Designing a minibinder for adenosine 5'-phosphosulfate reductase

Target, adenosine 5'-phosphosulfate reductase from Balneolaceae: MKSLQVKRLNKSLSVAHNDARLAHILNTHRGKTLITTSFGTTSALLLHMVSRIRPDHPVHFVNTGYLFPETIDYINELTKRFDLNVIEHQPVPKEHAITKENKTWEDNPDLCCYYNKVKLVNEIKKGYDVWISGLIGYQNSYRSGLDILQERKDIYRFYPLIDWAKEEVEEYFDNYSLPRHPLERFGYHSIGCTHCTQKGSGRDGRWDNSSKSECGLHT

Starting binder: MKKKEKKYKKKIIRKYLKRIDEYEKILDETGDTELLEYDKELINYVLNFVSGDYSDEKIEEQKKEYKEAKDVKGIKKFFKEKRKELKKLL

Predicted starting complex, target first:
């Protein structure tokens, strides 16, 4: 896709309903679109849209080995309710075991994320032209600067929800009675691995013991 | 749940009825058929959303519509038909 076509498409997508944004990519790039999810607090938005538009489209998920039991429960609930085609990925057992033995998340959270998540997604991406994920701009300053469709060296990145306001997120959850992540009612607003997640507003509850504010997955 | 979903879909229908009017005005003012290159199919995907029909048969039917909606006259006919379809779903 040429640079001018990306700009023109982004202009049209920016005023389009998010289901229509997603349907465009899924229909024009069939078989070459990767969907990933973290099964976090806003993940049900994208997953519900996918289940309506292309119900059997694979949804890729990395089980880092450090997820909350409540996240595992949420995965099972959404998979059943939306009839999802979930493809689970796990880290290389030896590499994961080293991060557990050394408590790598304490001293080098980037390296921990690399071996347990980023490395796997980097390999998965190689089979695809477009990578879809449910990032929302209000979640931090980095995400607020992203376009809907971005050309990157390795893969096009597509963020159909990037410009949603919090009110639109809440309206969609309410309109479809979507289940919430079980930890949300206990003050968790951004949920990842047990070692790097705590109560807090927005993503402030992630990586409190470091200067890290964004997973290396989307940078 | 079904009542809230219906209300939400009607909100989107009304938004797109207004948007089709805006697109038709842009087309009348500019004559630029390429400016709306992607917007025709995006309107159809909204119709798929509000109707609940994302079948391959519907998508293929819609692809035929785009081939006939290339010049100003064809695009205005497309907008007229989509306005009717959206109003029927209100």
């Amino acid at each position: 896709m040429k640079s001018l076509q990306v700009k023109r498409l982004n202009k049209s997508l920016s005023v389009a309903h998010n289901d229509a944004r997603l349907a465009h990519i899924l229909n024009t790039h069939r078989g070459k679109t990767l969907i990933t999810t973290s099964f976090g607090t806003t993940s049900a938005l994208l997953l519900h849209m996918v289940s309506r538009i292309r119900p059997d489209h694979p949804v890729h998920f990395v089980n880092t080995g450090y997820l909350f039991p409540e996240t595992i429960d949420y995965i099972n609930e959404l998979t059943k309710r939306f009839d999802l085609n979930v493809i689970e990925h796990q880290p290389v057992p030896k590499e994961h075991a080293i991060t557990k033995e050394n408590k790598t998340w304490e001293d080098n959270p980037d390296l921990c994320c690399y071996y347990n998540k980023v490395k796997l997604v980097n390999e998965i991406k190689k089979g695809y032209d477009v990578w879809i994920s449910g990032l929302i701009g209000y979640q931090n300053s980095y995400r607020s600067g992203l376009d809907i469709l971005q050309e990157r060296k390795d893969i096009y990145r597509f963020y159909p929800l990037i410009d949603w306001a919090k009110e639109e997120v809440e309206e969609y959850f309410d309109n479809y009675s979507l289940p919430r992540h079980p930890l949300e009612r206990f003050g968790y607003h951004s949920i990842g691995c047990t070692h790097c997640t705590q109560k807090g507003s927005g993503r402030d509850g992630r990586w409190d013991n470091s200067s890290k504010s964004e997973c290396g997955l989307h940078t | 749940m079904k009542k809230k979903e219906k209300k939400y879909k009607k909100k989107i229908i009304r938004k797109y009825l207004k948007r089709i009017d805006e697109y038709e005005k842009i087309l009348d003012e500019t004559g630029d058929t390429e400016l709306l290159e992607y917007d025709k199919e995006l309107i159809n995907y909204v119709l798929n959303f509000v109707s609940g029909d994302y079948s391959d048969e519907k998508i293929e039917e819609q692809k035929k519509e785009y081939k006939e909606a290339k010049d100003v006259k064809g695009i205005k006919k497309f907008f007229k038909e989509k306005r009717k379809e959206l109003k029927k779903l209100l």

None of these binders has been made or tested; all structures and binding effects are computed predictions.

1. If we mutate the binder's tyrosine 8 to glycine, glutamate 34 to aspartate and aspartate 56 to alanine, do we lose affinity? Result: Yes, predicted affinity falls sharply. No reliable bound structure emerges. Tyr8 had hydrogen-bonded to target His17 and rested against Asn175 and Tyr176, while Asp56 paired with target Arg30. Either loss could matter; Glu34 only grazed target Arg8.

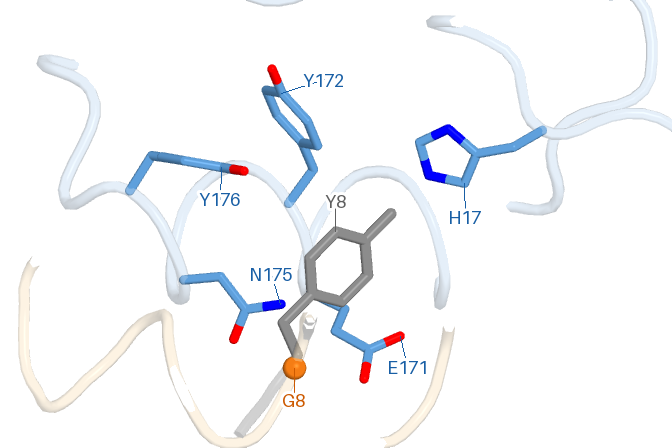
Tyrosine 8 to glycine, overlaid on the earlier pose, with the old side chain gray, the new residue orange and target residues, including His17 and Tyr176, blue. The close-ups each come from a single predicted structure, whose polar contacts are dashed; the discussion ignores those that don't recur across predictions.

2. Does the binder with glutamate 5 to phenylalanine and tyrosine 8 to methionine bind more tightly than the working design? Result: No; predicted binding is much weaker. The binder cannot be placed with confidence. Both original residues lay against target Tyr176, and flexible methionine may be a poor substitute for Tyr8's ring and hydroxyl.

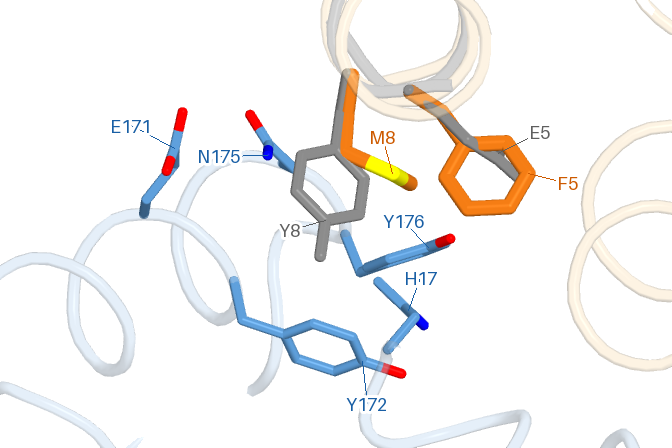
Glutamate 5 to phenylalanine and tyrosine 8 to methionine, overlaid on the earlier pose near target His17 and Tyr176.

3. Do lysine 4 to asparagine and aspartate 39 to asparagine strengthen, weaken or preserve binding? Result: They weaken it greatly, by this prediction. Lys4 had formed a salt bridge with target Asp174, and Asp39 a hydrogen bond with target Ser12. Neutral amides may hold these partners less well, though there is no dependable structure to check.

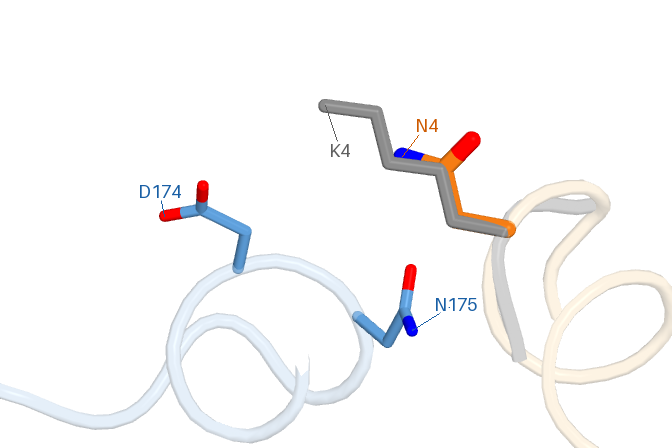
Lysine 4 to asparagine, beside target Asp174 and Asn175.

4. If we changed glutamate 41 to alanine and lysine 58 to valine, would binding suffer? Result: No, it is predicted to improve, and this becomes the working design. Ala41 gives up a hydrogen bond to target His24, and position 58 has no lasting contact either way. Binder Phe49 gains a backbone hydrogen bond to target Arg52, while it and Tyr8 lose interactions with target His17. These contacts do not clearly explain the gain.

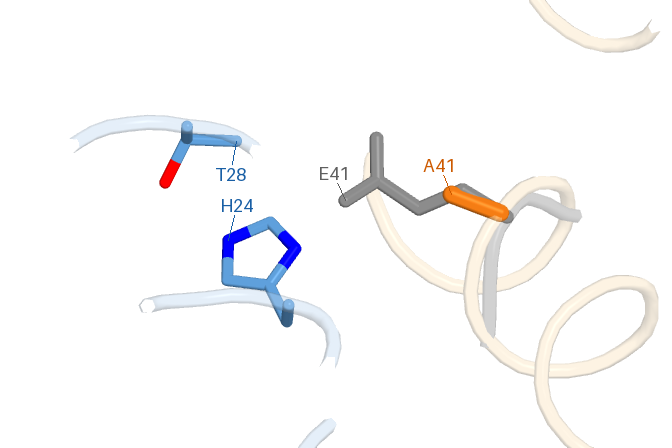
Glutamate 41 to alanine, beside target His24 and Thr28.

5. Does the design with tyrosine 16 to tryptophan, arginine 19 to glutamine and leucine 47 to isoleucine outperform the working design? Result: Yes, by a wide predicted margin, and all three mutations are carried forward. Trp16 lies against target Val15 and Ala16, which tyrosine only brushed. Gln19 still touches target Val15 but loses the hydrogen bond to its backbone; position 47 stays off the interface. Binder Phe49 also reaches target Tyr176. The larger Trp16 ring plausibly buries more nonpolar surface, though its effect is not isolated.

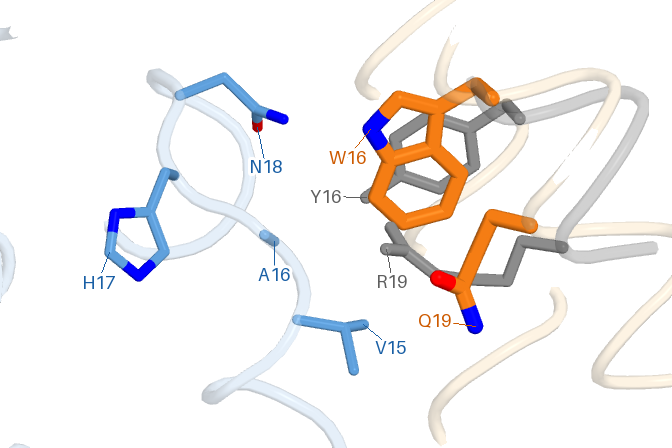
Tyrosine 16 to tryptophan and arginine 19 to glutamine, beside target Val15 and Ala16.

6. If we mutate tyrosine 54 to phenylalanine and aspartate 56 to alanine, do we lose affinity? Result: Yes, predicted affinity drops steeply. Phe54 still meets target Ile53 but loses the hydrogen bond to Asp19 and the contact with Arg52. Ala56 forfeits salt bridges to target Arg30 and Arg54. This charged patch appears to need polar partners.

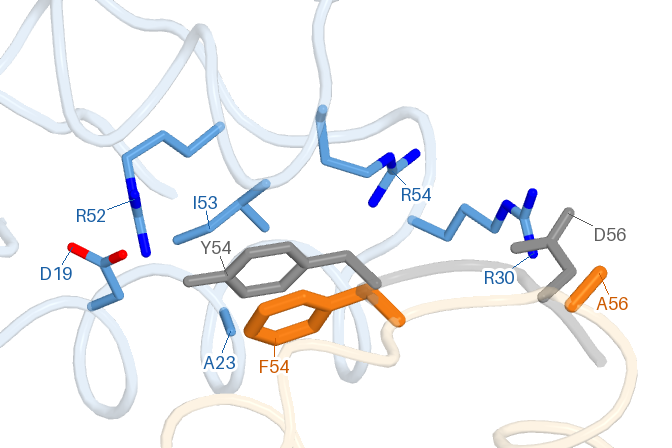
Tyrosine 54 to phenylalanine and aspartate 56 to alanine, near target Asp19, Arg30, Ile53 and Arg54.

7. With tyrosine 38 to phenylalanine, phenylalanine 49 to tyrosine and tyrosine 54 to histidine, does the binder hold more tightly? Result: No; modelled binding is far weaker. No convincing complex forms. Tyr38 had covered target Arg8, Leu9 and His24, while Phe49 and Tyr54 both met target Asp19 and Arg52. Similar rings may not be interchangeable here, but the responsible swap is unknown.

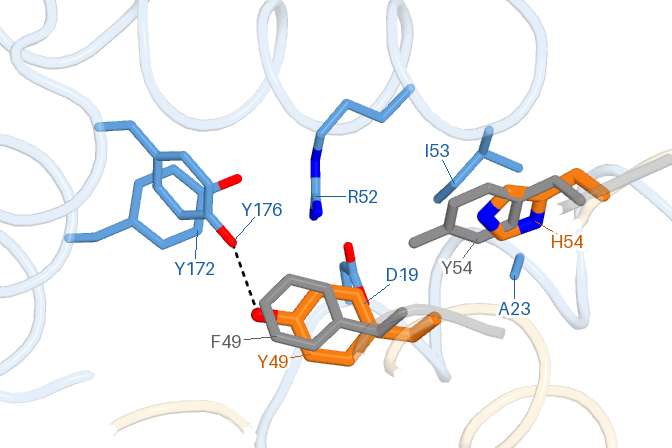
Phenylalanine 49 to tyrosine and tyrosine 54 to histidine, near target Asp19, Arg52 and Ile53.

8. Do glutamate 37 to isoleucine, tyrosine 45 to phenylalanine and isoleucine 59 to asparagine strengthen, weaken or preserve binding? Result: They weaken it substantially, by this computed estimate. Ile37 cannot keep the salt bridge to target Arg8, and Asn59 only skims target Asn27, where isoleucine made firm contact. Either could contribute. Phe45 retains the ring's contacts with target Ala20, Ala23, His24 and Asn27.

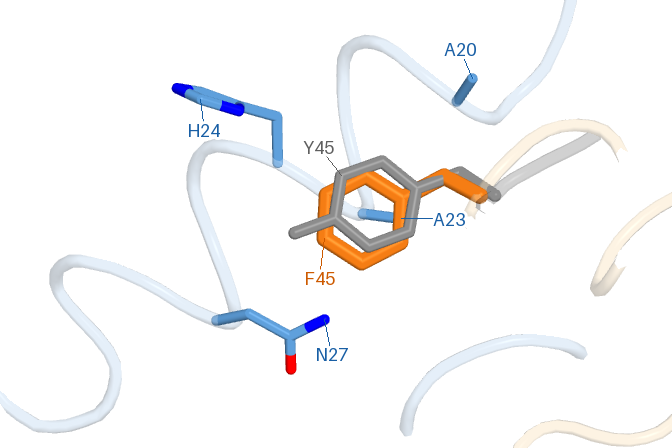
Tyrosine 45 to phenylalanine, against target Ala20, Ala23, His24 and Asn27.

9. If we changed glutamate 5 to asparagine, lysine 9 to tyrosine and tyrosine 45 to phenylalanine, would binding suffer? Result: Yes, it is expected to suffer. Position 5 moves from target Tyr176 to Asn175, and Phe45 keeps its neighbors. Tyr9 removes a positive charge near target Arg52 and hydrogen-bonds to target Tyr176, but binder Tyr8 loses contact with target Tyr172 and Tyr176. The new ring may compete with Tyr8.

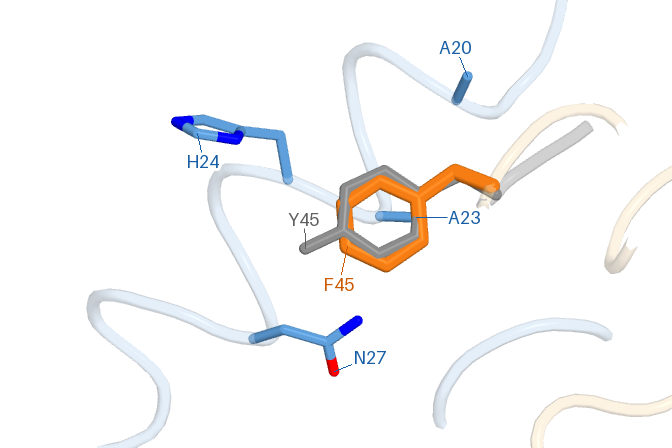
Tyrosine 45 to phenylalanine, near target Ala20, Ala23, His24 and Asn27.

10. Does the design with tyrosine 38 to phenylalanine and tyrosine 45 to phenylalanine outperform the working design? Result: No, it is predicted to underperform badly. Phe38 stays on target Arg8 and Leu9 but leaves His24, while Phe45's contacts persist. Only two hydroxyls are removed, so at least one probably matters more than the contacts reveal.

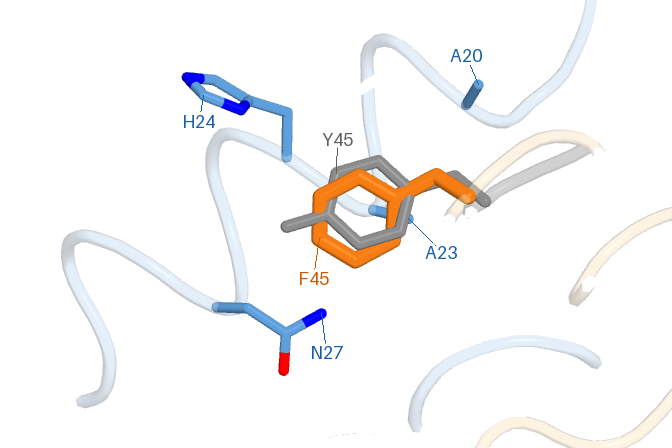
Tyrosine 45 to phenylalanine, with target Ala20, Ala23, His24 and Asn27.

11. If we mutate glutamate 5 to aspartate and tyrosine 54 to leucine, do we lose affinity? Result: Yes, computed affinity falls heavily. Asp5 leaves target Tyr176, and Leu54 leaves target Asp19, Arg52 and Ile53. The binder shifts, and its Tyr8 loses target Glu171, Tyr172 and Asn175. Lacking both ring and hydroxyl, leucine may fail to anchor the binder's loop.

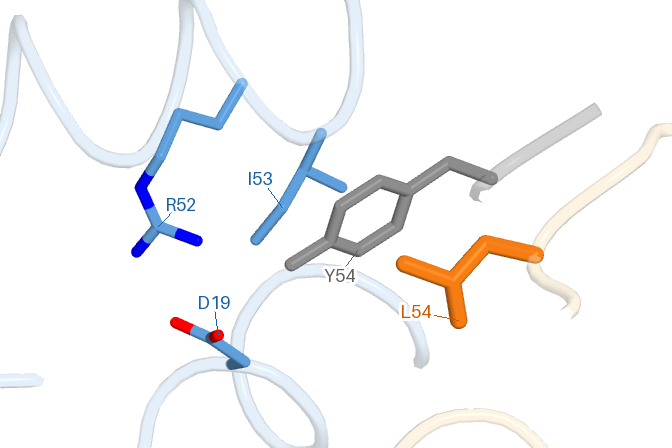
Tyrosine 54 to leucine, with target Asp19, Arg52 and Ile53.

12. With glutamate 5 to alanine and tyrosine 45 to glutamate, does the binder hold more tightly? Result: No; predicted binding is much weaker. Ala5 loses target Tyr176. Glu45 hydrogen-bonds to target Asn27, yet the binder shifts and its Tyr8 again loses contacts. A carboxylate probably suits the nonpolar surface of target Ala20 and Ala23 poorly.

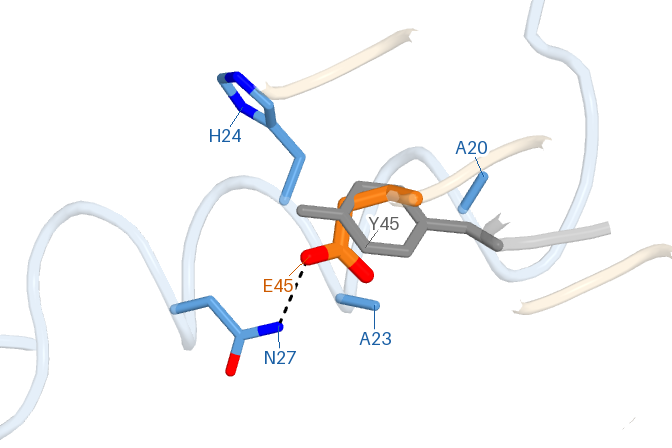
Tyrosine 45 to glutamate, with target Ala20, Ala23, His24 and Asn27.

13. Do glutamate 5 to alanine, lysine 9 to glutamate and glycine 52 to isoleucine strengthen, weaken or preserve binding? Result: They roughly preserve it, by this prediction, and the working design stays unchanged. Ala5 loses target Tyr176, but Glu9 hydrogen-bonds to it and removes the like charge near target Arg52. Binder Ile52 settles against that arginine, while binder Asp56 loses its salt bridge to target Arg54. Gains and losses may cancel.

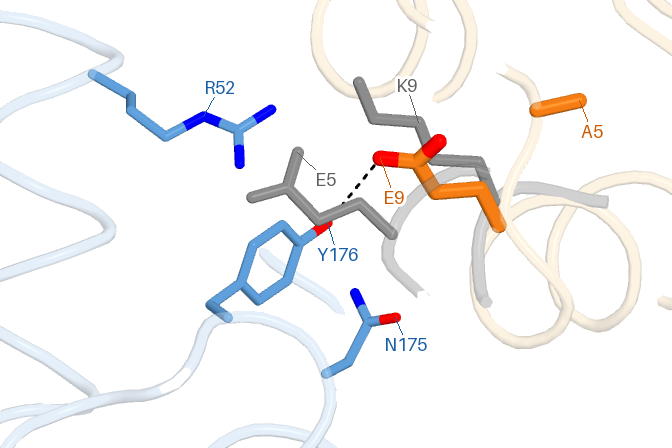
Lysine 9 to glutamate and glutamate 5 to alanine, near target Arg52, Asn175 and Tyr176.

14. If we changed glutamate 34 to aspartate, aspartate 39 to serine and tyrosine 45 to leucine, would binding suffer? Result: Yes, predicted binding suffers severely. The binder's placement becomes uncertain. In the working design, Glu34 pairs with target Arg8, Asp39 hydrogen-bonds to target Ser12, and Tyr45 lies across the target helix around Ala23. Smaller side chains may fall short of these partners.

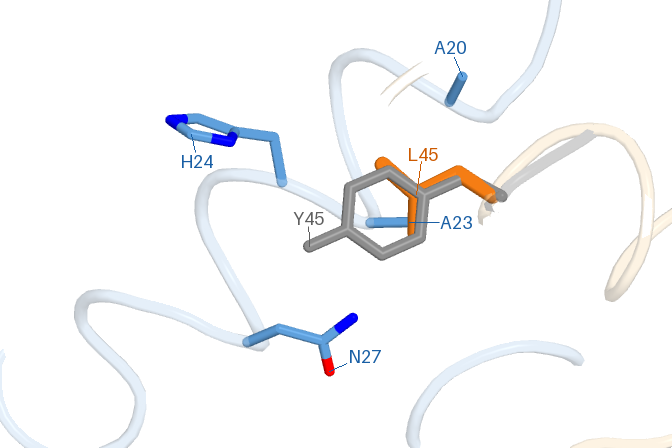
Tyrosine 45 to leucine, overlaid on the earlier pose beside target Ala20, Ala23, His24 and Asn27.

15. Does the design with glutamate 34 to histidine and aspartate 39 to glycine outperform the working design? Result: No, it is predicted to underperform. His34 trades the salt bridge with target Arg8 for a glancing contact, and Gly39 loses target Ser12. Glycine may also loosen the binder's second helix.

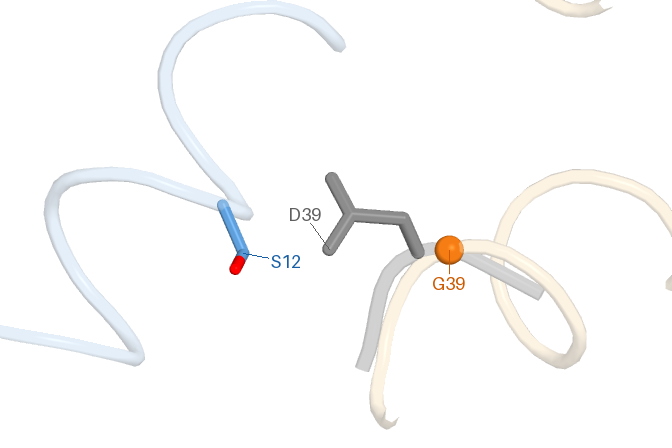
Aspartate 39 to glycine, beside target Ser12.

The best design overall is design 5, predicted to bind far better than the start. It carries tyrosine 16 to tryptophan, arginine 19 to glutamine, glutamate 41 to alanine, leucine 47 to isoleucine and lysine 58 to valine.

Final binder: MKKKEKKYKKKIIRKWLKQIDEYEKILDETGDTELLEYDKALINYVINFVSGDYSDEVIEEQKKEYKEAKDVKGIKKFFKEKRKELKKLL

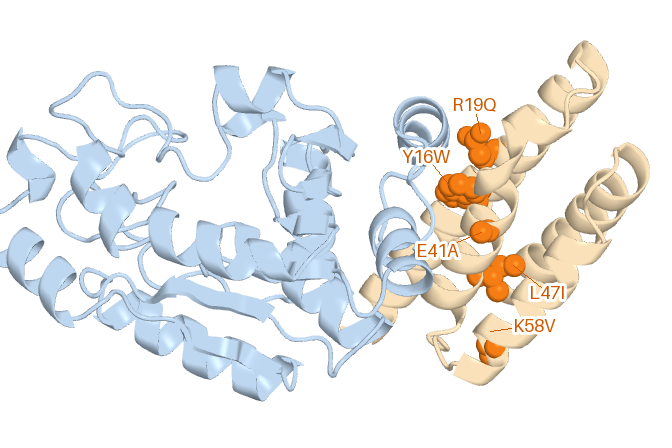
The final complex, with the target pale blue, the binder pale orange and side chains that differ from the start as orange spheres.

What does this target want from a binder? The predictions favor aromatic side chains across its surface: Tyr8 against target Tyr172 and Tyr176, Trp16 on target Val15 and Ala16, Tyr38 and Tyr45 around target His24, and Phe49 and Tyr54 by target Asp19 and Arg52. Binder Leu42, never varied, adds nonpolar contact with target Leu13 and Ala20.

They also favor acidic partners for the target's arginines (Glu34 and Glu37 for Arg8, Asp56 for Arg30 and Arg54) and Asp39 for target Ser12. Binder Lys4 and Lys11 complement target Asp174 and Glu171. Positions 5, 9 and 41 appear more tolerant.

Because mutations always come in groups, these preferences are inferences. On that basis, the predictions argue against removing the ring at binder position 8, replacing the tyrosines at 38, 45 and 54, even with phenylalanine, or neutralizing the paired charges.